The target is an anti-sigma factor antagonist from Bacillota, a member of a protein family that helps regulate bacterial transcription. The site is a mostly helical surface with neighboring loops, where hydrophobic side chains lie among polar and charged ones.

Target sequence: MLEIENNCGESASCLKLIGELDISTVEKFRASIEKVPETIAEVDLDFSGLEFVDSTGIGSLVQVMNQMKAQDKKVMVKGISKEIYEVFVRLGIPELMGQGHFECSGN

The starting design is a helical minibinder of 90 residues: SFSRYAKRAFRDAEAGADLFLKLINHAIYLREQGEEEAANRVLRPLLEILSDEEFRRSLFSRLPPEKVRMLEERLEIVEELIREERERSQ

Structure prediction before any mutation:
């Protein structure tokens, strides 16, 4: 189950993912990204409500981040739990995508 | 823990293999574009994970032979690229 809350500001969209990003929910995630207006220059992906991500979900995130970069949009993954971030690090994802695109939960 | 989370995250072996192939191919492309140092920083952790005998056996035993061959071919390329870098630093 995945719920996505979209809170559009003046120059940025924030999509908060709540629940699980996996093979059964990646289509919902991809559809939400397609709805982001072309005029938005910055997209925040708020992972603070995300409880689980599988390999399909990870692959979809990488694809979305690459699509955003190709559109010259600034993308940030925020609120990611330490457990999920450790998996990303071991997969080389922050090195591949740019470490500055990830902010862990906490202050 | 990572180990427990990884078992659940890679429960679908083919999806896991596809993710590894995607990440490896992306890093190899970076290297071909002249970003060798950045590519190697991605490739080393991937090689470390896939060199873990327990994880590798668990993943590969659940894959069709074609997917295993694709991963093995990519791993041979990665091992050679890292060996070449090490030899140049002498």
């Amino acid at each position: 189950m995945l719920e996505i809350e979209n809170n559009c500001g003046e120059s940025a969209s924030c999509l908060k993912l709540i629940g699980e990003l996996d093979i059964s929910t990646v289509e919902k995630f991809r559809a939400s990204i397609e709805k982001v207006p072309e005029t938005i220059a910055e997209v925040d992906l708020d992972f603070s409500g995300l409880e689980f991500v599988d390999s399909t979900g990870i692959g979809s995130l990488v694809q979305v981040m690459n699509q955003m970069k190709a559109q010259d949009k600034k993308v940030m993954v925020k609120g990611i739990s330490k457990e999920i971030y450790e998996v990303f690090v071991r997969l080389g994802i922050p090195e591949l995508m740019g470490q500055g695109h990830f902010e862990c939960s906490g202050n | 823990s990572f180990s427990r989370y990884a078992k659940r995250a890679f429960r679908d072996a083919e999806a896991g293999a596809d993710l590894f192939l995607k990440l490896i191919n992306h890093a190899i492309y970076l290297r071909e574009q002249g970003e060798e140092e950045a590519a190697n920083r991605v490739l080393r952790p991937l090689l470390e994970i896939l060199s873990d005998e327990e994880f590798r056996r668990s993943l590969f035993s659940r894959l069709p032979p074609e997917k295993v061959r694709m991963l093995e071919e990519r791993l041979e390329i990665v091992e050679e690229l890292i060996r070449e870098e090490r030899e140049r630093s002498q």

The binder's first helix lies against target F52, I84 and V87, its second runs past target S55, I58, L91 and L96, and its third meets target R90, L91, E95 and L96. All structures and binding outcomes here come from computation, and none has been measured. Each variant puts one mutation into the running best, which begins as the starting design, and is compared with it.

The first variant is Y5L. Binder Y5, in the first helix, packs against target F52, E83, I84 and V87 and hydrogen bonds to the backbone of target V53. Predicted binding is much weaker with leucine, and the model finds no convincing way to dock the binder. Leucine is hydrophobic, but it has neither the broad ring nor the hydroxyl, so it probably gives up packing and a polar anchor together.

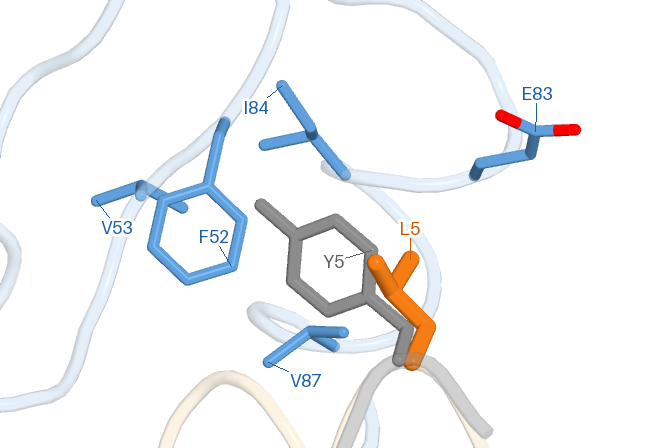
Y5L beside target F52, V53, E83, I84 and V87, with the old side chain in gray, the new one in orange and target residues in blue. Here and below, any dashes link polar atoms that lie close in one sampled model; only those that persist from model to model count as bonds in the text.

F2M changes a loop residue near the binder's N-terminus, where phenylalanine rests on target V87 and R90. This variant is far less likely to bind, by the model, and its placement on the target is uncertain. A flat, rigid ring may cover the valine and the arginine side chain in a way that flexible methionine cannot.

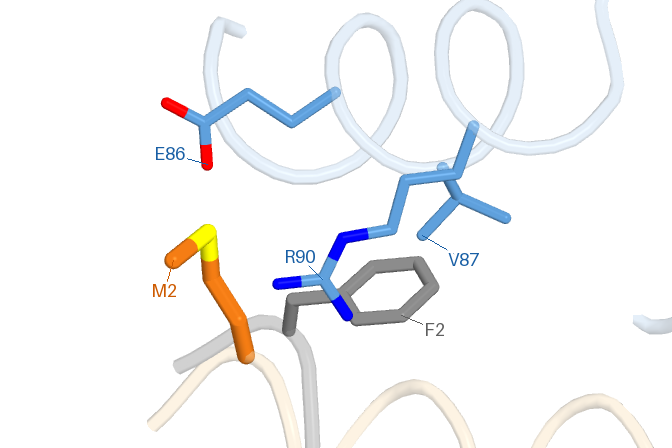
F2M with target E86, V87 and R90.

In the second helix, F20S replaces a phenylalanine that packs on target L91. Predicted binding is sharply reduced, and no reliable complex emerges. Small, polar serine presumably leaves the leucine poorly covered and may also open a gap between the binder's helices.

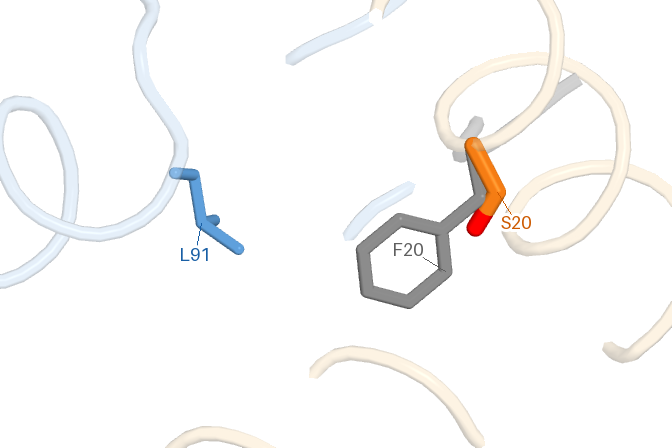
F20S with target L91.

E53P sits in the binder's fourth helix, where the glutamate has no consistent contact with the target. Predicted binding is stronger, and E53P joins the running best. The proline makes no consistent contact either, although binder L30 now packs on target L96. Proline can suit the start of a helix and might steady the fold, but the contacts give no direct explanation.

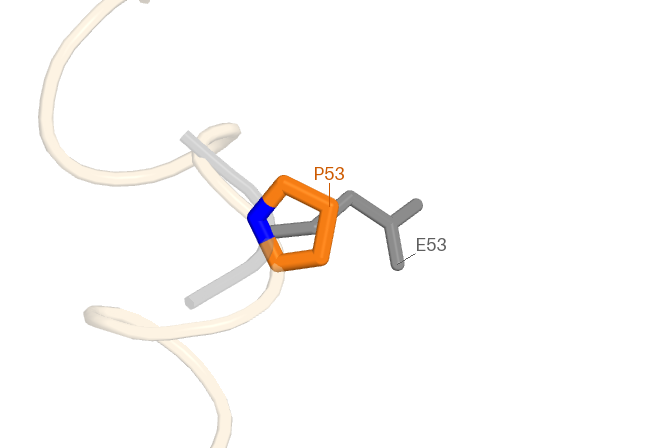
E53P, with no target residue near enough to be drawn.

Binder R8, in the first helix, forms a salt bridge with target E20 and lies against target F52. With R8Y, the design is expected to be a much weaker binder. The model cannot place it with confidence. Tyrosine could in principle pack on a phenylalanine, but it has no positive charge to offer the glutamate, which is the likely problem.

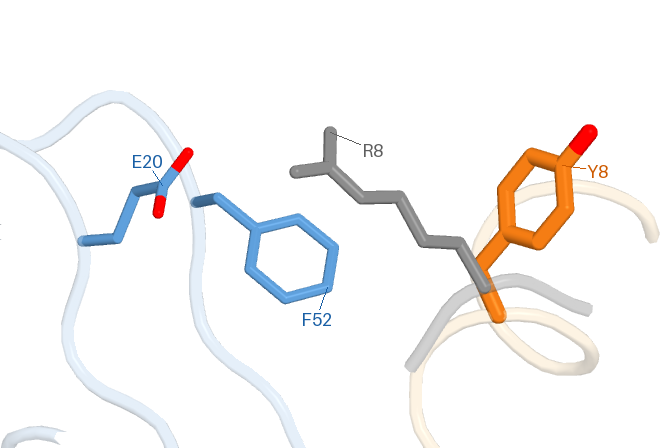
R8Y with target E20 and F52.

F2A returns to the phenylalanine resting on target V87 and R90. Predicted binding is weaker. Alanine loses both contacts and only grazes target E86, while binder L23 picks up target I93. The ring appears useful, although the contacts do not explain why alanine costs less than methionine.

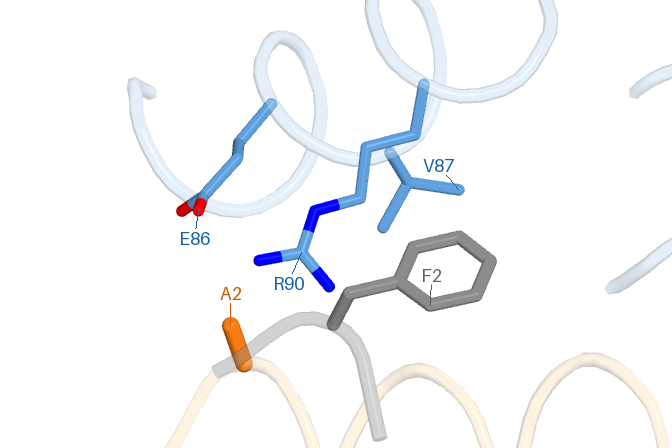
F2A with target E86, V87 and R90.

R41E reverses a charge in the third helix, where arginine packs along target E95 and forms a salt bridge with it. The model rates this variant far less likely to bind. Two negative side chains now sit close together, and binder L30 loses its contact with target L96. Trading attraction for repulsion probably unsettles this end of the interface.

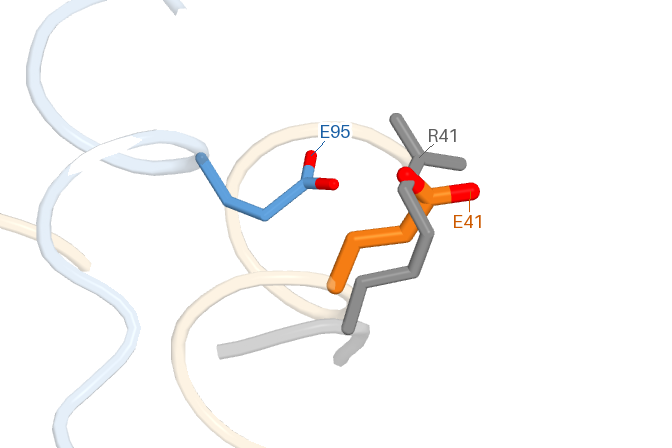
R41E with target E95.

R41Y puts a neutral aromatic residue in place of the same arginine, the partner of target E95. Predicted binding is greatly reduced. Tyrosine still packs on E95, and binder I49 gains a contact with target L91, but the salt bridge is gone and binder L30 again leaves target L96. Avoiding repulsion is apparently not enough: both results suggest that the positive charge itself matters.

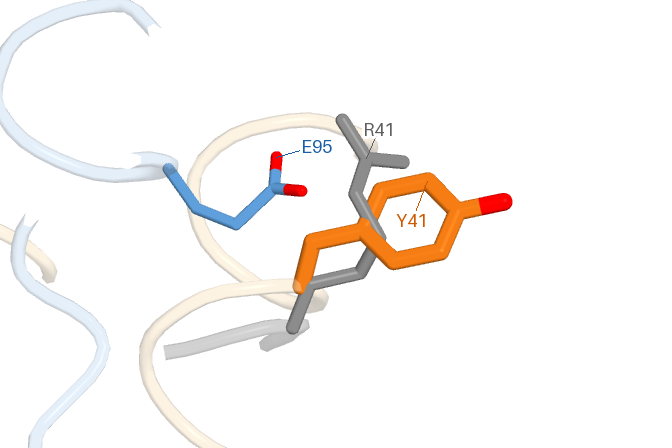
R41Y with target E95.

L30V shortens a second-helix leucine that packs on target L96. Predicted binding is essentially unchanged, so the running best keeps leucine. Valine only brushes L96, but binder L23 now reaches that residue. Binder V42 also gains target G92, while binder R41 loses its packing on target E95. These small shifts may offset one another.

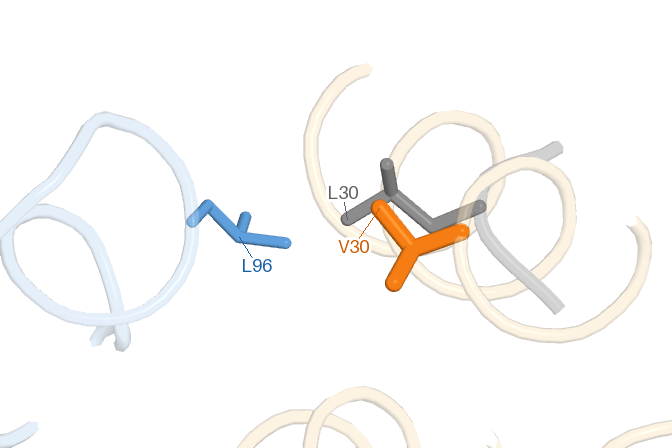
L30V with target L96.

Binder L19 lies in the second helix against target S55 and I58. The L19N variant is expected to be a far weaker binder, and it has no dependable docked position. Asparagine is close to leucine in size, but its amide needs hydrogen bond partners and is probably a poor match for the isoleucine's hydrocarbon surface.

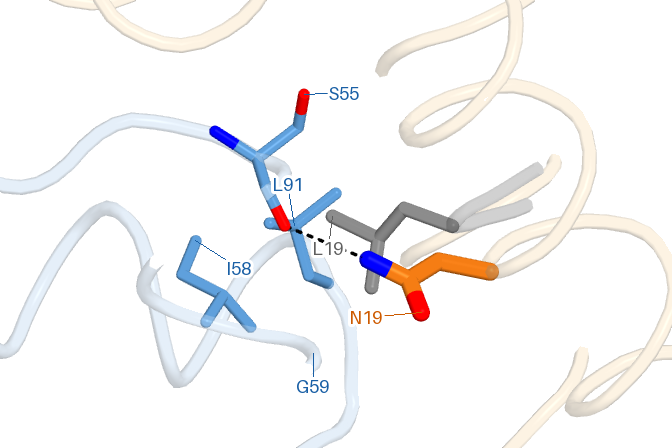
L19N with target S55, I58, G59 and L91.

R8F puts phenylalanine where arginine meets target E20 and F52. Predicted binding is much weaker. The new ring does pack on F52, but the salt bridge disappears. As with tyrosine, an aromatic surface seems unable to make up for the missing charge.

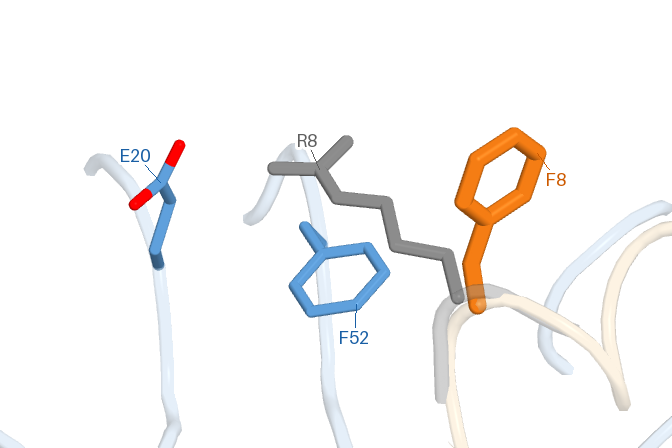
R8F with target E20 and F52.

A9M enlarges a first-helix alanine that hydrogen bonds to target S55 through its backbone. The design is about as likely to bind as before, by the model, and the mutation is not carried forward. Methionine preserves the hydrogen bonds and adds packing on target D54, I58 and V87, while binder L23 gains target L96. There seems to be room here, but the extra contacts bring no predicted benefit, perhaps because holding a flexible side chain still has its own cost.

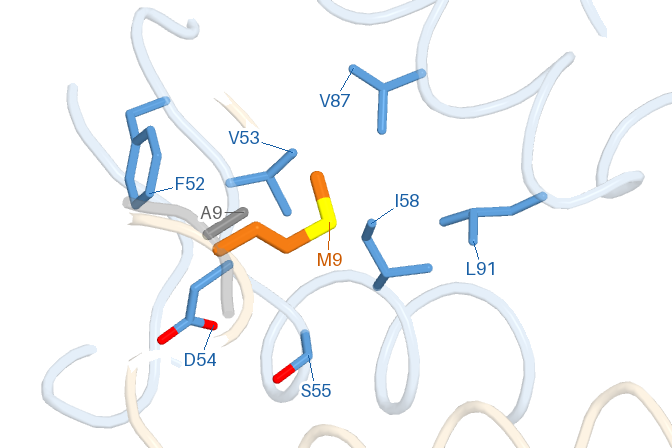
A9M with target F52, V53, D54, S55, I58, V87 and L91.

L19I swaps the leucine on target S55 and I58 for its isomer. Predicted binding is far weaker, and the model settles on no trustworthy arrangement. Isoleucine is similarly hydrophobic, but it branches next to the backbone, which changes its reach and suits a helix less well. Together with L19N, this suggests that the position needs leucine's shape as well as its nonpolar character.

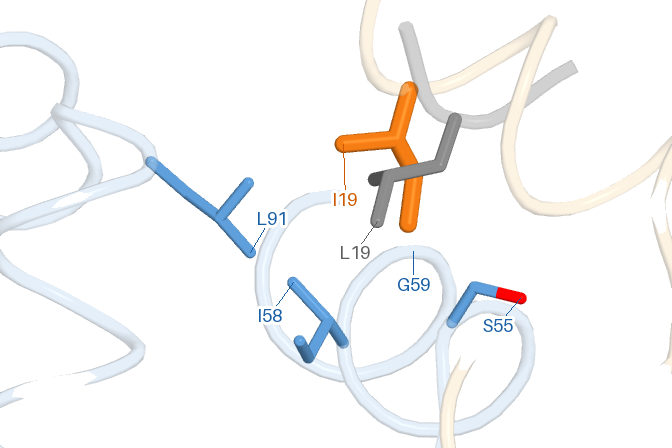
L19I with target S55, I58, G59 and L91.

One helical turn along, binder L23 packs on target L91. With L23Y, the design is much less likely to bind, by the model. No well-defined complex is found. Tyrosine may be too bulky for this hydrophobic stretch, and its hydroxyl may lack a partner there.

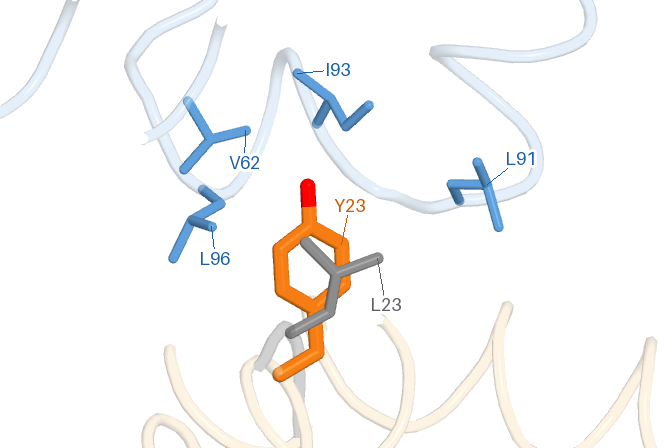
L23Y with target V62, L91, I93 and L96.

A27I enlarges a second-helix alanine that lies just within reach of target L96. Predicted binding is substantially reduced. Isoleucine makes no lasting target contact, and the surrounding interface shifts. Binder L30 and V42 lose target L96, and binder L46 loses target L91, while binder A15, L23 and P45 gain target T56, L96 and R90, respectively. The added bulk plausibly disturbs how the second and third helices sit together.

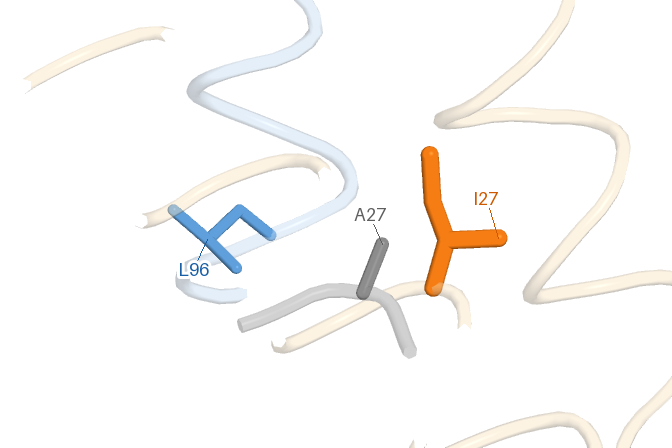
A27I with target L96.

F20Y adds a hydroxyl to the ring that packs on target L91. The result is expected to be a much weaker binder. Tyrosine keeps the L91 contact, though binder Y5 loses target I84. That small change does not fully explain the drop. Given the serine result, the position may need a side chain that is both large and entirely nonpolar.

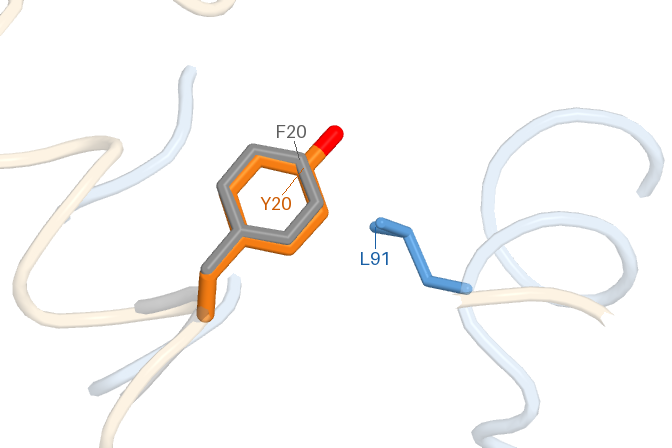
F20Y with target L91.

R8H places histidine at the position that pairs with target E20 and rests on target F52. Predicted binding is far weaker. Histidine packs on F52 but forms no salt bridge, being shorter than arginine and mostly uncharged at neutral pH. Tyrosine, phenylalanine and histidine all point to a need for a positive charge that can reach E20.

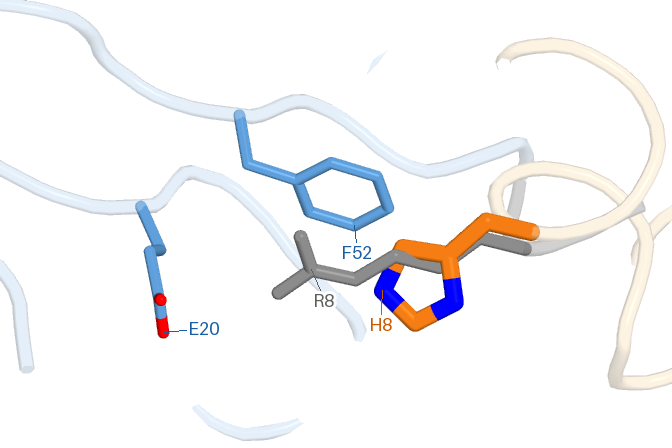
R8H with target E20 and F52.

K22L changes a second-helix lysine that lies against target G59. Predicted binding is improved, and the running best now carries E53P+K22L. Leucine keeps the G59 contact and adds target V62. Binder H26 gains a hydrogen bond to target N66, and binder F2 reaches target L91 as binder F10 loses it. Glycine and valine offer nothing to a charge, so a nonpolar side chain that favors helices is probably the better fit.

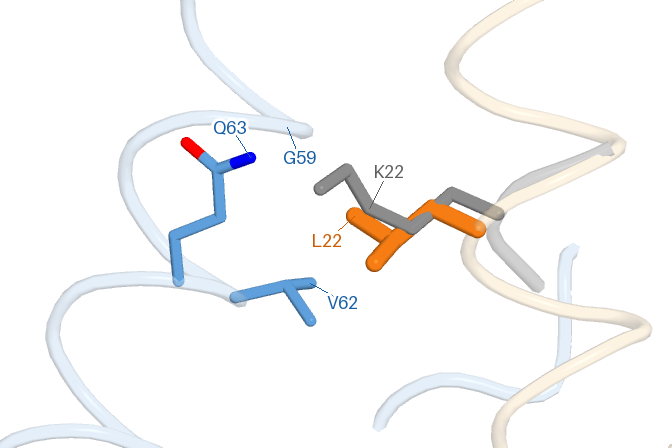
K22L with target G59, V62 and Q63.

H26Q alters the histidine one turn further on, which hydrogen bonds to target N66 and packs on target L96 and M97. Predicted binding is stronger, so this mutation is kept too. Glutamine retains the hydrogen bond and the L96 contact but gives up M97, while binder L23 gains target I93. Its flexible amide may meet the asparagine more comfortably and let the helix settle, though the contacts alone do not establish this.

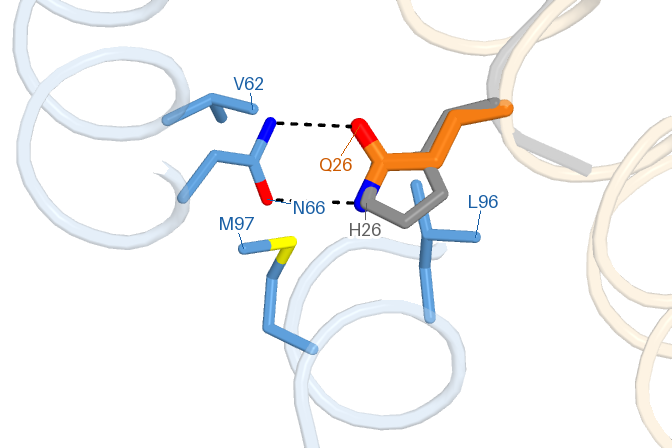
H26Q with target V62, N66, L96 and M97.

The best design overall is E53P+K22L+H26Q. Its predicted binding is much stronger than that of the starting design, and its interface is modelled with confidence.

Final sequence: SFSRYAKRAFRDAEAGADLFLLLINQAIYLREQGEEEAANRVLRPLLEILSDPEFRRSLFSRLPPEKVRMLEERLEIVEELIREERERSQ

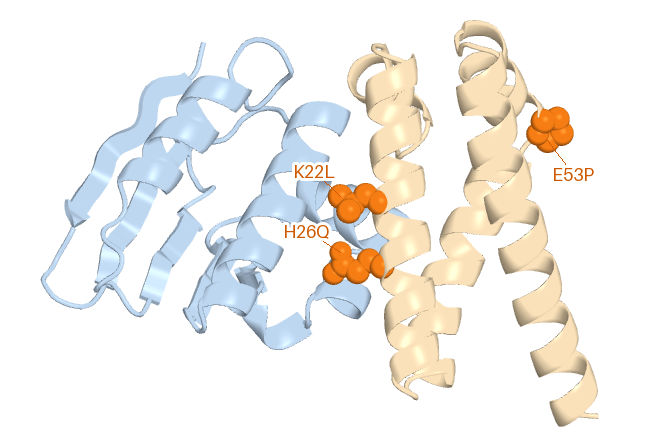
The whole final complex, with the target in pale blue, the binder in pale orange and the side chains that differ from the start as orange spheres.

For this target, the predictions favor a closely fitted hydrophobic center with charge pairs at its edges. On the binder, that means phenylalanine at position 2 over target V87 and R90, and tyrosine at 5 to pack among target F52, I84 and V87 while hydrogen bonding to target V53. Along the second helix, they favor leucine at 19 against target I58, phenylalanine at 20 against target L91, leucine at 22 against target V62, leucine at 23 beside target I93, and glutamine at 26 to meet target N66. Arginines at 8 and 41 suit target E20 and E95. The final model also has binder backbone hydrogen bonds to target S55 and a salt bridge from binder E48 to target R90, though their contribution is untested.

Away from the interface, proline is favored at binder position 53, while positions 9 and 30 show some tolerance. The predictions argue against removing either arginine's charge, replacing the rings at 2 and 5, putting polar groups at 19 or 20, branching next to the backbone at 19, and adding bulk at 23 or 27.